# Tuning a nanobody against an HxlR-type helix-turn-helix protein

The target is an HTH hxlR-type domain-containing protein from Actinomycetota, and the sequence used here may cover just one domain of it.

Target sequence: MDNDCGRYCPQFHQTVELLGRRWNGVILHALMTHAERFGEIHAAIPGISDRLLTERLRELEREGLLSRICPGTSSAPRYLLTPKGRALGPVIDAISAWAADWNPVAE

Starting nanobody: QLQLVESGGGLVQAGGSLRLSCTASGSTFLMGWFRQGPGKEREFVAVIFVEDGGTYYVDSVKGRFTISRDNAKNTLYLQMNSLKSEDTAVYYCAARIDFYSPDRYWGKGTRVTVSS

Modelled complex:
């Protein structure tokens, strides 16, 4: 709360690097709009490969933003936002709002 | 080592209700209920994140089951309403103690049988 970062803030830098990595923002957005299964997340993100989505989900889990729930050996896992991940909701919402205002849709 | 003790299972008629309990012997990060029906694989039912109370449910139980937790008693609950025959299963309490540990802890299970 009172983390006062003057001119350069390593915590801010690391957060921007994480969110700015290709696909991470749209993956988080998909999870916030209730996608939970791999196939649902993949369908929400045109152009991402299975291999890359797998790797990004592992990275997001390592960062504490999601938790992978495996109900059994042949059951599909669920990818659930942790409290840390849900706390990025306002950040993702702000990016969406800015994009809607300033980044015209290409057709 | 974390210990999880379930209670509250039993026989109930379709349309009825049961409340399952699970007491944990220590601190947890994520707690939940899983179930395994006759001849089926174990499936996710509901989980709750301890820090903020965030909950997630499998679609088949949304609106009928409610997961909750009493922090003071370190006890997890599953309120099961409008029970159906397909809810018949052994219900397992599960927990993770922190985010970075891959270890998951399981109770022994409590049987729920829903008769028509």
């Amino acid at each position: 709360m009172d983390n006062d970062c003057g001119r350069y803030c390593p915590q801010f830098h690391q957060t921007v690097e994480l969110l700015g990595r290709r696909w991470n923002g749209v993956i988080l957005h998909a999870l916030m709009t209730h996608a939970e299964r791999f196939g649902e997340i993949h369908a929400a993100i045109p152009g991402i490969s299975d291999r890359l989505l797998t790797e990004r989900l592992r990275e997001l889990e390592r960062e504490g933003l999601l938790s992978r729930i495996c109900p059994g050996t042949s059951s599909a896992p669920r990818y659930l936002l942790t409290p840390k991940g849900r706390a990025l909701g306002p950040v993702i919402d702000a990016i969406s709002a800015w994009a809607a205002d300033w980044n015209p849709v290409a057709e | 080592q974390l210990q999880l003790v379930e209670s509250g299972g039993g026989l109930v008629q379709a349309g009825g209700s049961l409340r399952l309990s699970c007491t944990a012997s220590g601190s947890t990060f994520l707690m939940g209920w899983f179930r395994q029906g006759p001849g089926k694989e174990r499936e996710f039912v509901a989980v709750i994140f301890v820090e903020d109370g965030g909950t997630y449910y499998v679609d088949s139980v949304k609106g009928r089951f409610t997961i909750s937790r009493d922090n003071a008693k370190n006890t997890l609950y599953l309120q099961m309403n409008s029970l159906k025959s397909e809810d018949t299963a052994v219900y397992y309490c599960a927990a993770r103690i922190d985010f970075y540990s891959p270890d998951r802890y399981w109770g022994k299970g409590t049987r729920v049988t829903v008769s028509s």

The site centers on the target's strands, which carry S67, R68, I69, L80 and L81, and on the loop between them, including C70 and P71. Target helices add E61 in one area and P83 and R86 in another.

Each round compares a variant with the reference, meaning the best design so far. All structures and binding outcomes are computer predictions, not measurements. Numbering runs sequentially along each chain rather than by an antibody scheme, and residues belong to the nanobody unless marked as the target's.

## The target's strands and their flanks

Round 1 pairs Y56L, at the edge of CDR2, with Y100F in CDR3, and is computed to be unfavorable. In the reference, Y56 rests against target L80 and hydrogen bonds to target R86 and the backbone of target L81, while Y100 only grazes target R62. The variant cannot be placed reliably on the target. Leucine's lack of a hydroxyl is a plausible cause, but the effects of the two mutations cannot be separated.

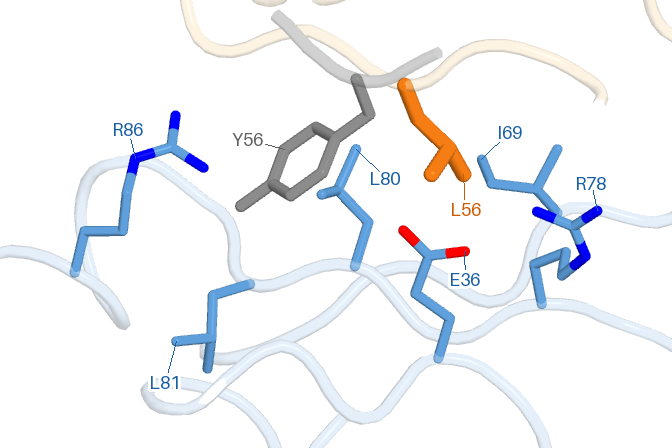
Y56L is shown near target L80, L81 and R86, with the old side chain gray, the new one orange and target residues blue. Here and below, any dashes link polar atoms that lie close in one sampled model; the discussion ignores those that don't recur across predictions.

Round 2 makes R104Q near the end of CDR3, which is computed to be strongly favorable. Glutamine keeps arginine's hydrogen bond to the backbone of target C70 and also settles against target I69 and C70. Elsewhere, L30 reaches target I69, F34 meets target C70 and E41 hydrogen bonds to target S75, while F44 leaves target P71 and F99 leaves target T82. A shorter, uncharged side chain may fit this largely nonpolar spot better while still satisfying the backbone. R104Q joins the reference.

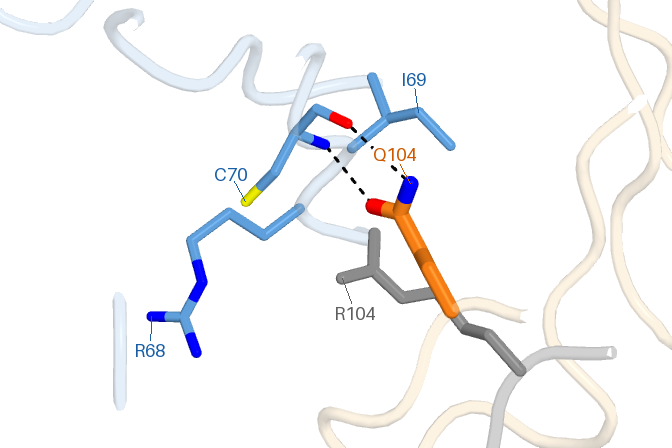
R104Q sits beside target R68, I69 and C70.

Round 3 tries F49Y/Q104L, and the pair is computed to be unfavorable. F49, in CDR2, lies across target S67 and the target stretch from L80 to P83. Tyrosine retains much of that packing and hydrogen bonds to target S67 and the backbone of target L80. L104, however, loses the hydrogen bond to target C70 and hardly reaches that residue, which F34 also lets go. Either mutation could be responsible, so new hydrogen bonds are no guarantee of a better design.

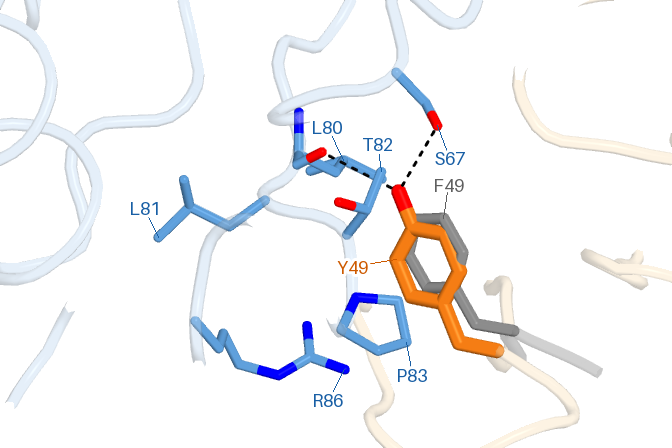
F49Y is shown with target S67, L80 to P83, and R86.

In round 4, R96T at the start of CDR3 is computed to be about neutral, and the reference stays. R96 forms a salt bridge with target E61 and hydrogen bonds to target S67 and the backbone of target R68. Threonine makes no lasting contact, and F34 again parts from target C70. The arginine's interactions may only just repay the cost of immobilizing a long, charged side chain and stripping away its water.

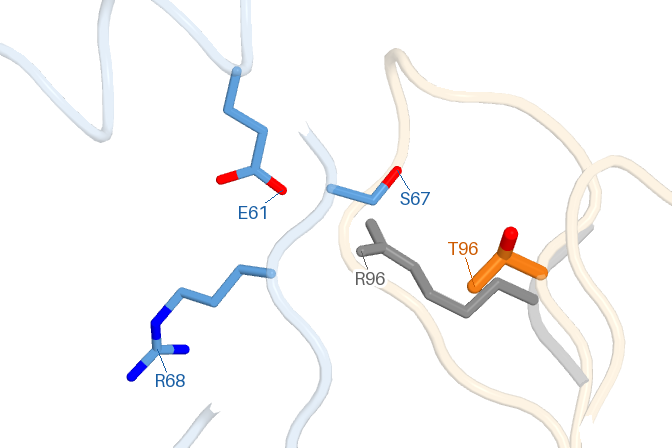
R96T appears alongside target E61, S67 and R68.

Round 5 combines two CDR3 mutations, R96L/F99V, and is computed to be favorable. Leucine exchanges the arginine's polar network for packing against target I69, and valine touches target G64 as phenylalanine does. F29 gains contact with target P83, and Y100 with target G64. Leucine against isoleucine is a natural hydrophobic match, but neither mutation is tested alone, so the credit belongs to the pair. The reference now carries R96L/F99V/R104Q.

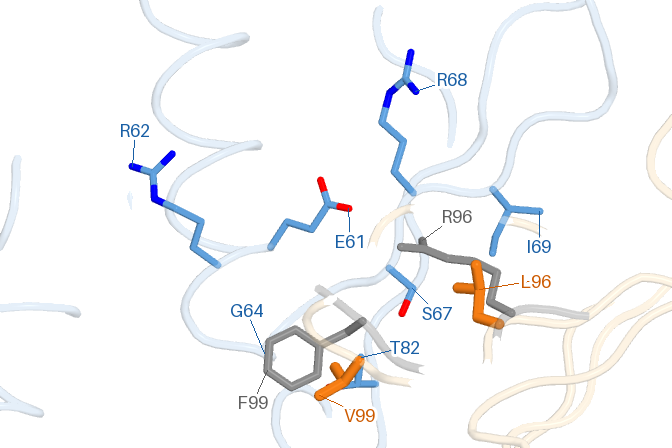
R96L and F99V are shown with target residues including E61, G64, S67 and I69.

## Around target P83, R86 and I69

Round 6 introduces F29V/G54R, in CDR1 and CDR2 respectively, a combination computed to be unfavorable. F29 leans on target T82 and P83, whereas the smaller valine holds no stable contact. G54 only brushes target R86, and arginine there presses one positive charge against another. V99 shifts from target G64 to T82 and Y100 gains target E63 and K84, but Y56 loses its bond to target L81 and L96 leaves target I69. Both lost packing and charge repulsion may contribute.

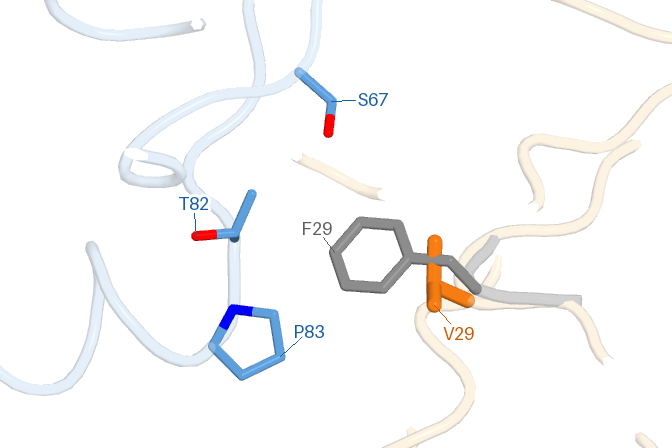
F29V is drawn with target S67, T82 and P83.

In round 7, the CDR2 mutation D52W is computed to be strongly unfavorable. D52 sits against target P83 and forms a salt bridge with target R86. Tryptophan touches both residues but offers no negative charge, and neighboring E51 loses contact with target P83. This salt bridge appears much harder to give up than the one at position 96.

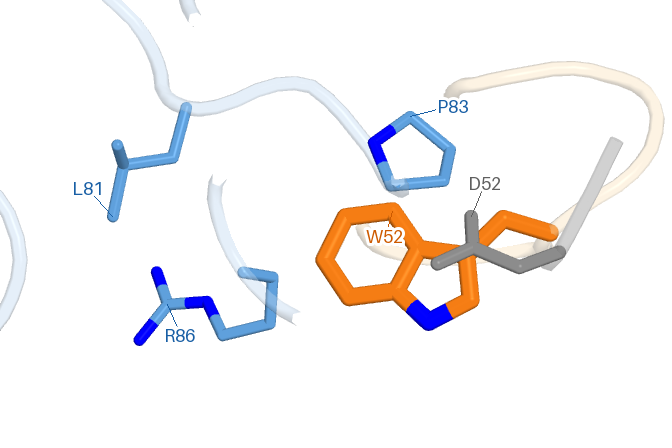
D52W lies near target L81, P83 and R86.

Round 8 tests L96I/Q104S, which is computed to be unfavorable. L96 contacts target I69 and Q104 hydrogen bonds to target C70, but neither replacement engages the target consistently. L30 also loses target I69, and W106 loses target P71. Isoleucine branches closer to the backbone than leucine, and serine is shorter than glutamine, so either may lack the necessary reach despite its similar chemistry.

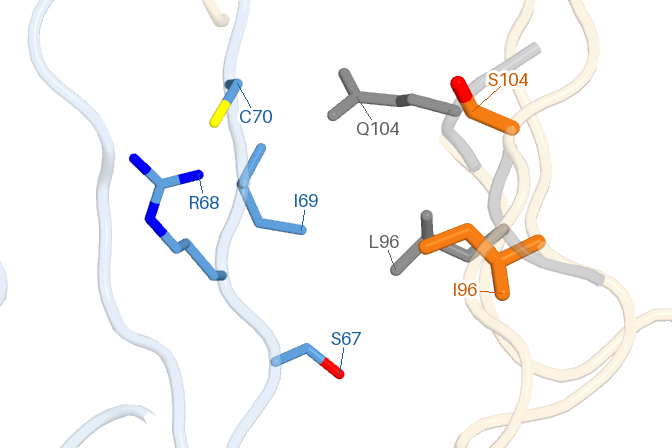
L96I and Q104S are shown along target S67, R68, I69 and C70.

## CDR2 and the target surface from L80 to R86

F49L, in round 9, is computed to be strongly unfavorable. The reference's phenyl ring spans target S67, L80, L81, T82 and P83. With leucine, no dependable bound arrangement emerges, so there are no new contacts to inspect. The likely lesson is that this patch calls for a broad, flat ring as well as hydrophobicity.

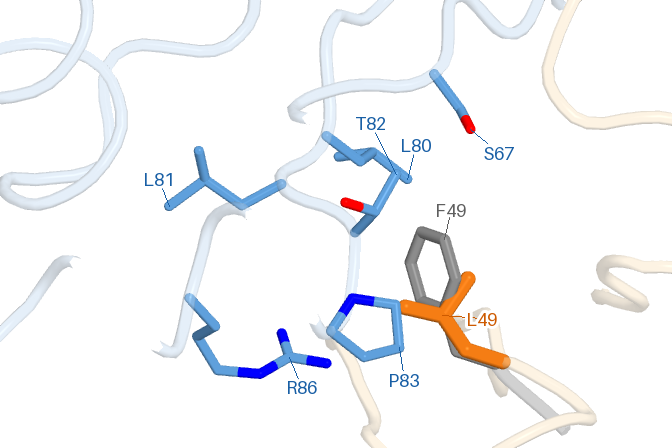
F49L is shown amid target S67, L80 to P83, and R86.

Round 10 makes V47L, just before CDR2, and it is computed to be unfavorable. Valine scarcely reaches target L80, while leucine packs against both target I69 and L80. Q104 also gains target I69, although F29 loses target P83. The added hydrophobic packing looks attractive, and the contacts do not readily explain the result.

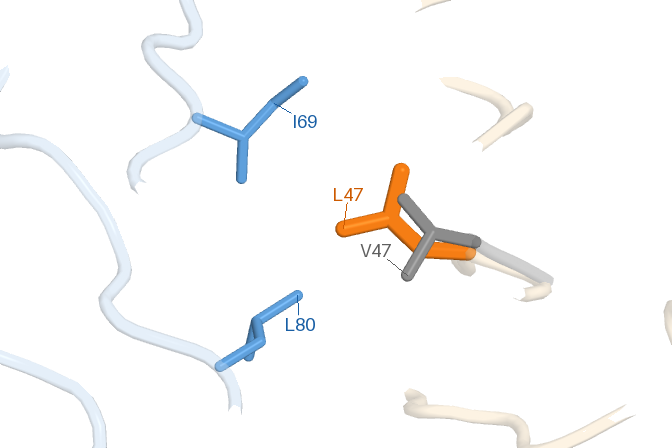
V47L appears with target I69 and L80.

For round 11 the mutation is F49W, and its effect is computed to be strongly unfavorable. Tryptophan keeps phenylalanine's contacts with target L80, T82 and P83 but drops target S67 and L81. Y56 loses its hydrogen bonds to target L81 and R86, and L96 separates from target I69. The larger ring probably disturbs the fit around it. Together with F49L, this suggests a position sensitive to both size and shape.

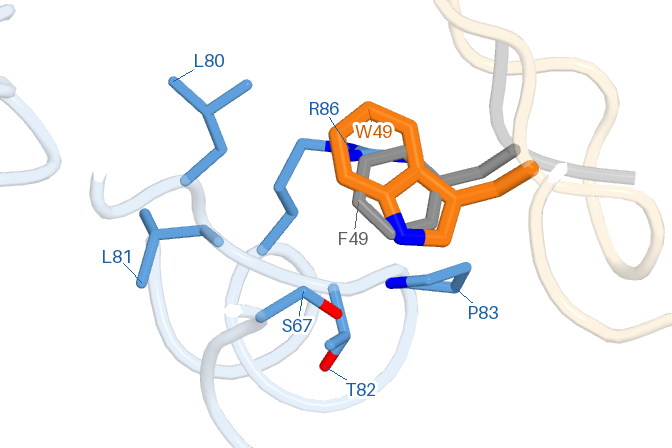
F49W is drawn with target S67, L80 to P83, and R86.

Round 12 tries G54D, which is computed to be unfavorable. Where glycine makes only a glancing contact, aspartate packs against target R86 and forms a salt bridge with it. Yet Y56 loses its bond to the backbone of target L81, and L96 loses target I69. The same losses accompany the arginine variant in round 6, so a side chain of either charge may unsettle a turn that depends on glycine's small size or flexibility.

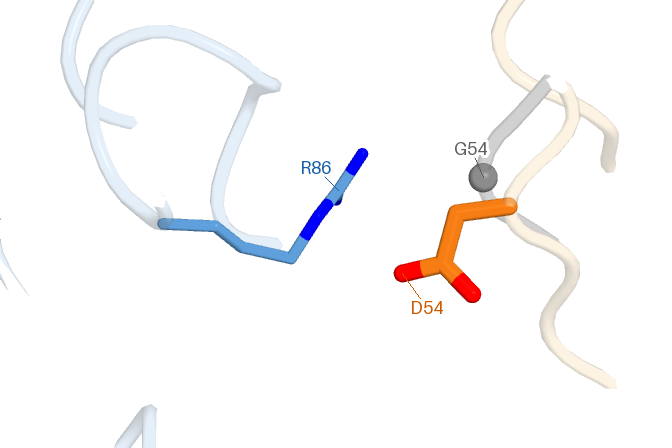
G54D is shown next to target R86.

In round 13, Y56I is computed to be unfavorable. Isoleucine preserves the packing against target L80 but cannot supply tyrosine's hydrogen bonds to target L81 and R86. Other contacts shift as well: F49 trades target L80 for R86, W106 gains target I69 as L96 loses it, and E41 touches target S75 without its hydrogen bond. In line with round 1, the position seems to need tyrosine's polar tip as well as its nonpolar body.

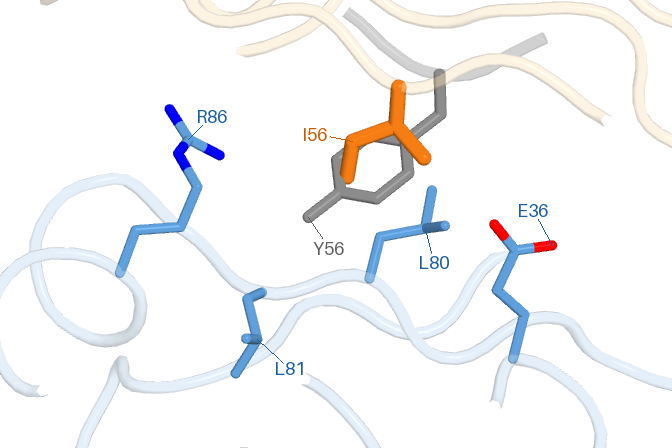
Y56I appears with target E36, L80, L81 and R86.

Round 14 brings D52Y, a change computed to be strongly unfavorable. Tyrosine still meets target P83, but the salt bridge to target R86 is gone, and both F29 and E51 lose target P83. Two aromatic replacements thus fare alike. That points to the value of the charge pair, though added bulk may also play a part.

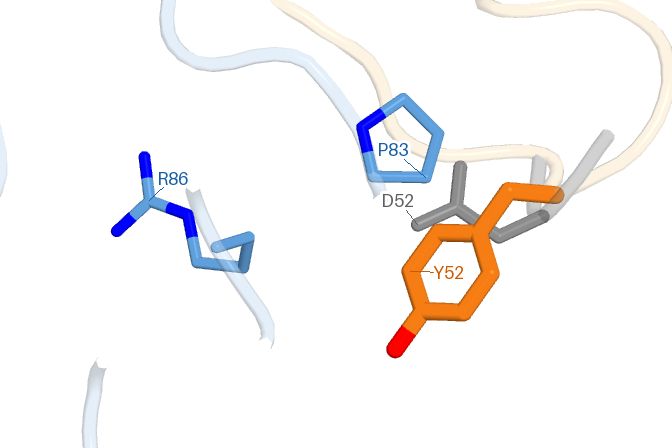
D52Y sits near target P83 and R86.

## CDR3 and the edges of the site

Round 15 joins G54R with Q104M, and together they are computed to be strongly unfavorable. In the reference, G54 skims target R86 and Q104 hydrogen bonds to the backbone of target C70. The variant's placement is too uncertain to assign contacts. Arginine could strain the turn or repel target R86, and methionine lacks glutamine's amide, but the share of each is unknown.

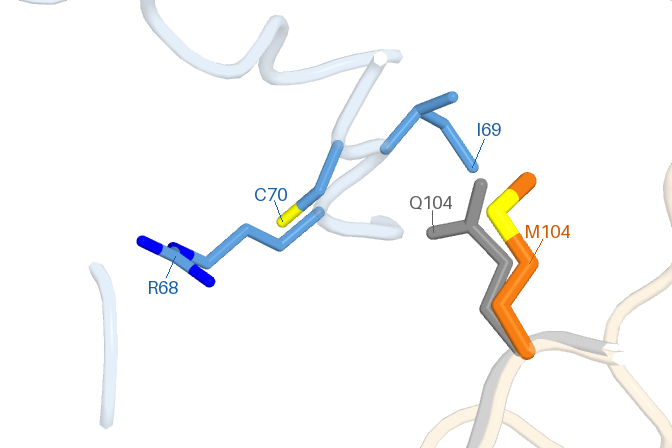
Q104M is shown near target R68, I69 and C70, with the variant superimposed on the reference's pose.

In round 16, Y100D is computed to make little difference, leaving the reference unchanged. Tyrosine rests on target G64, whereas aspartate makes only faint contact with target E61. F44 gains target I69, while L96 loses it and F29 loses target P83. The ring at position 100 appears to contribute little.

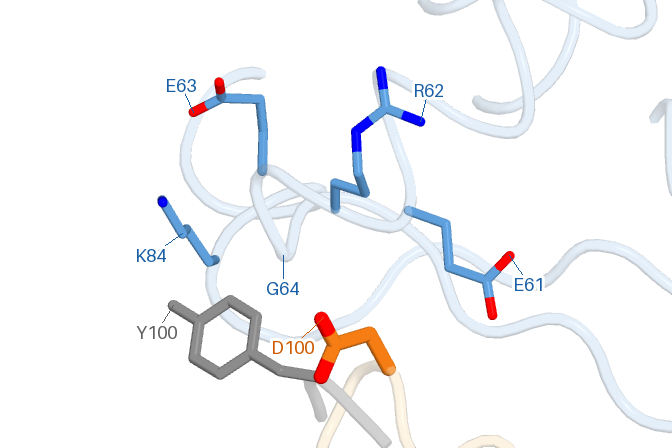
Y100D is drawn with target E61 to G64 and K84.

## The interface as a whole

The best design of the series carries R96L/F99V/R104Q, from rounds 2 and 5. Its predicted binding is far more favorable than that of the start, and its interface is modelled with moderate confidence.

Final nanobody: QLQLVESGGGLVQAGGSLRLSCTASGSTFLMGWFRQGPGKEREFVAVIFVEDGGTYYVDSVKGRFTISRDNAKNTLYLQMNSLKSEDTAVYYCAALIDVYSPDQYWGKGTRVTVSS

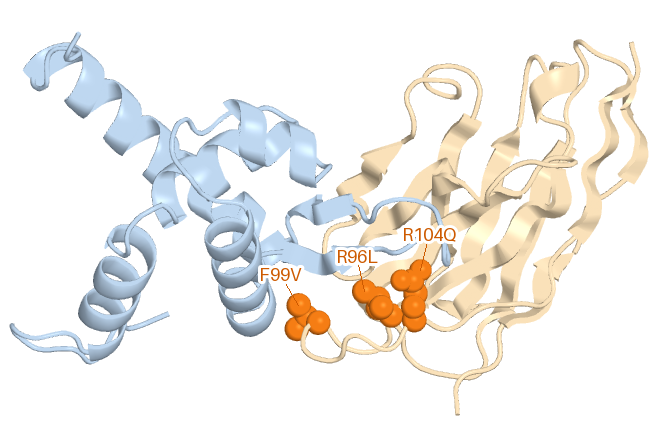
The whole final complex shows the target in pale blue and the nanobody in pale orange, with the side chains changed by R96L/F99V/R104Q as orange spheres.

The predictions favor a closely fitted CDR2 region against the target's L80 to R86 surface. That means phenylalanine at 49 for flat packing, a compact acidic residue at 52 to pair with target R86, and tyrosine at 56 to hydrogen bond with target L81 and R86. They also favor keeping glycine at 54 and valine at 47, even where larger residues add contacts.

Near target I69 and C70, the clearest preference is for glutamine at 104, which is uncharged and long enough to hydrogen bond to the target backbone. Leucine at 96 and valine at 99 are favored as a pair, while position 100 tolerates aspartate about as well as tyrosine.

The predictions argue most strongly against leucine or tryptophan at 49 and bulky aromatics at 52. With less certainty, because the evidence comes from paired mutations, they also discourage arginine at 54, a smaller residue at 29, and any of the tested replacements for the amide at 104.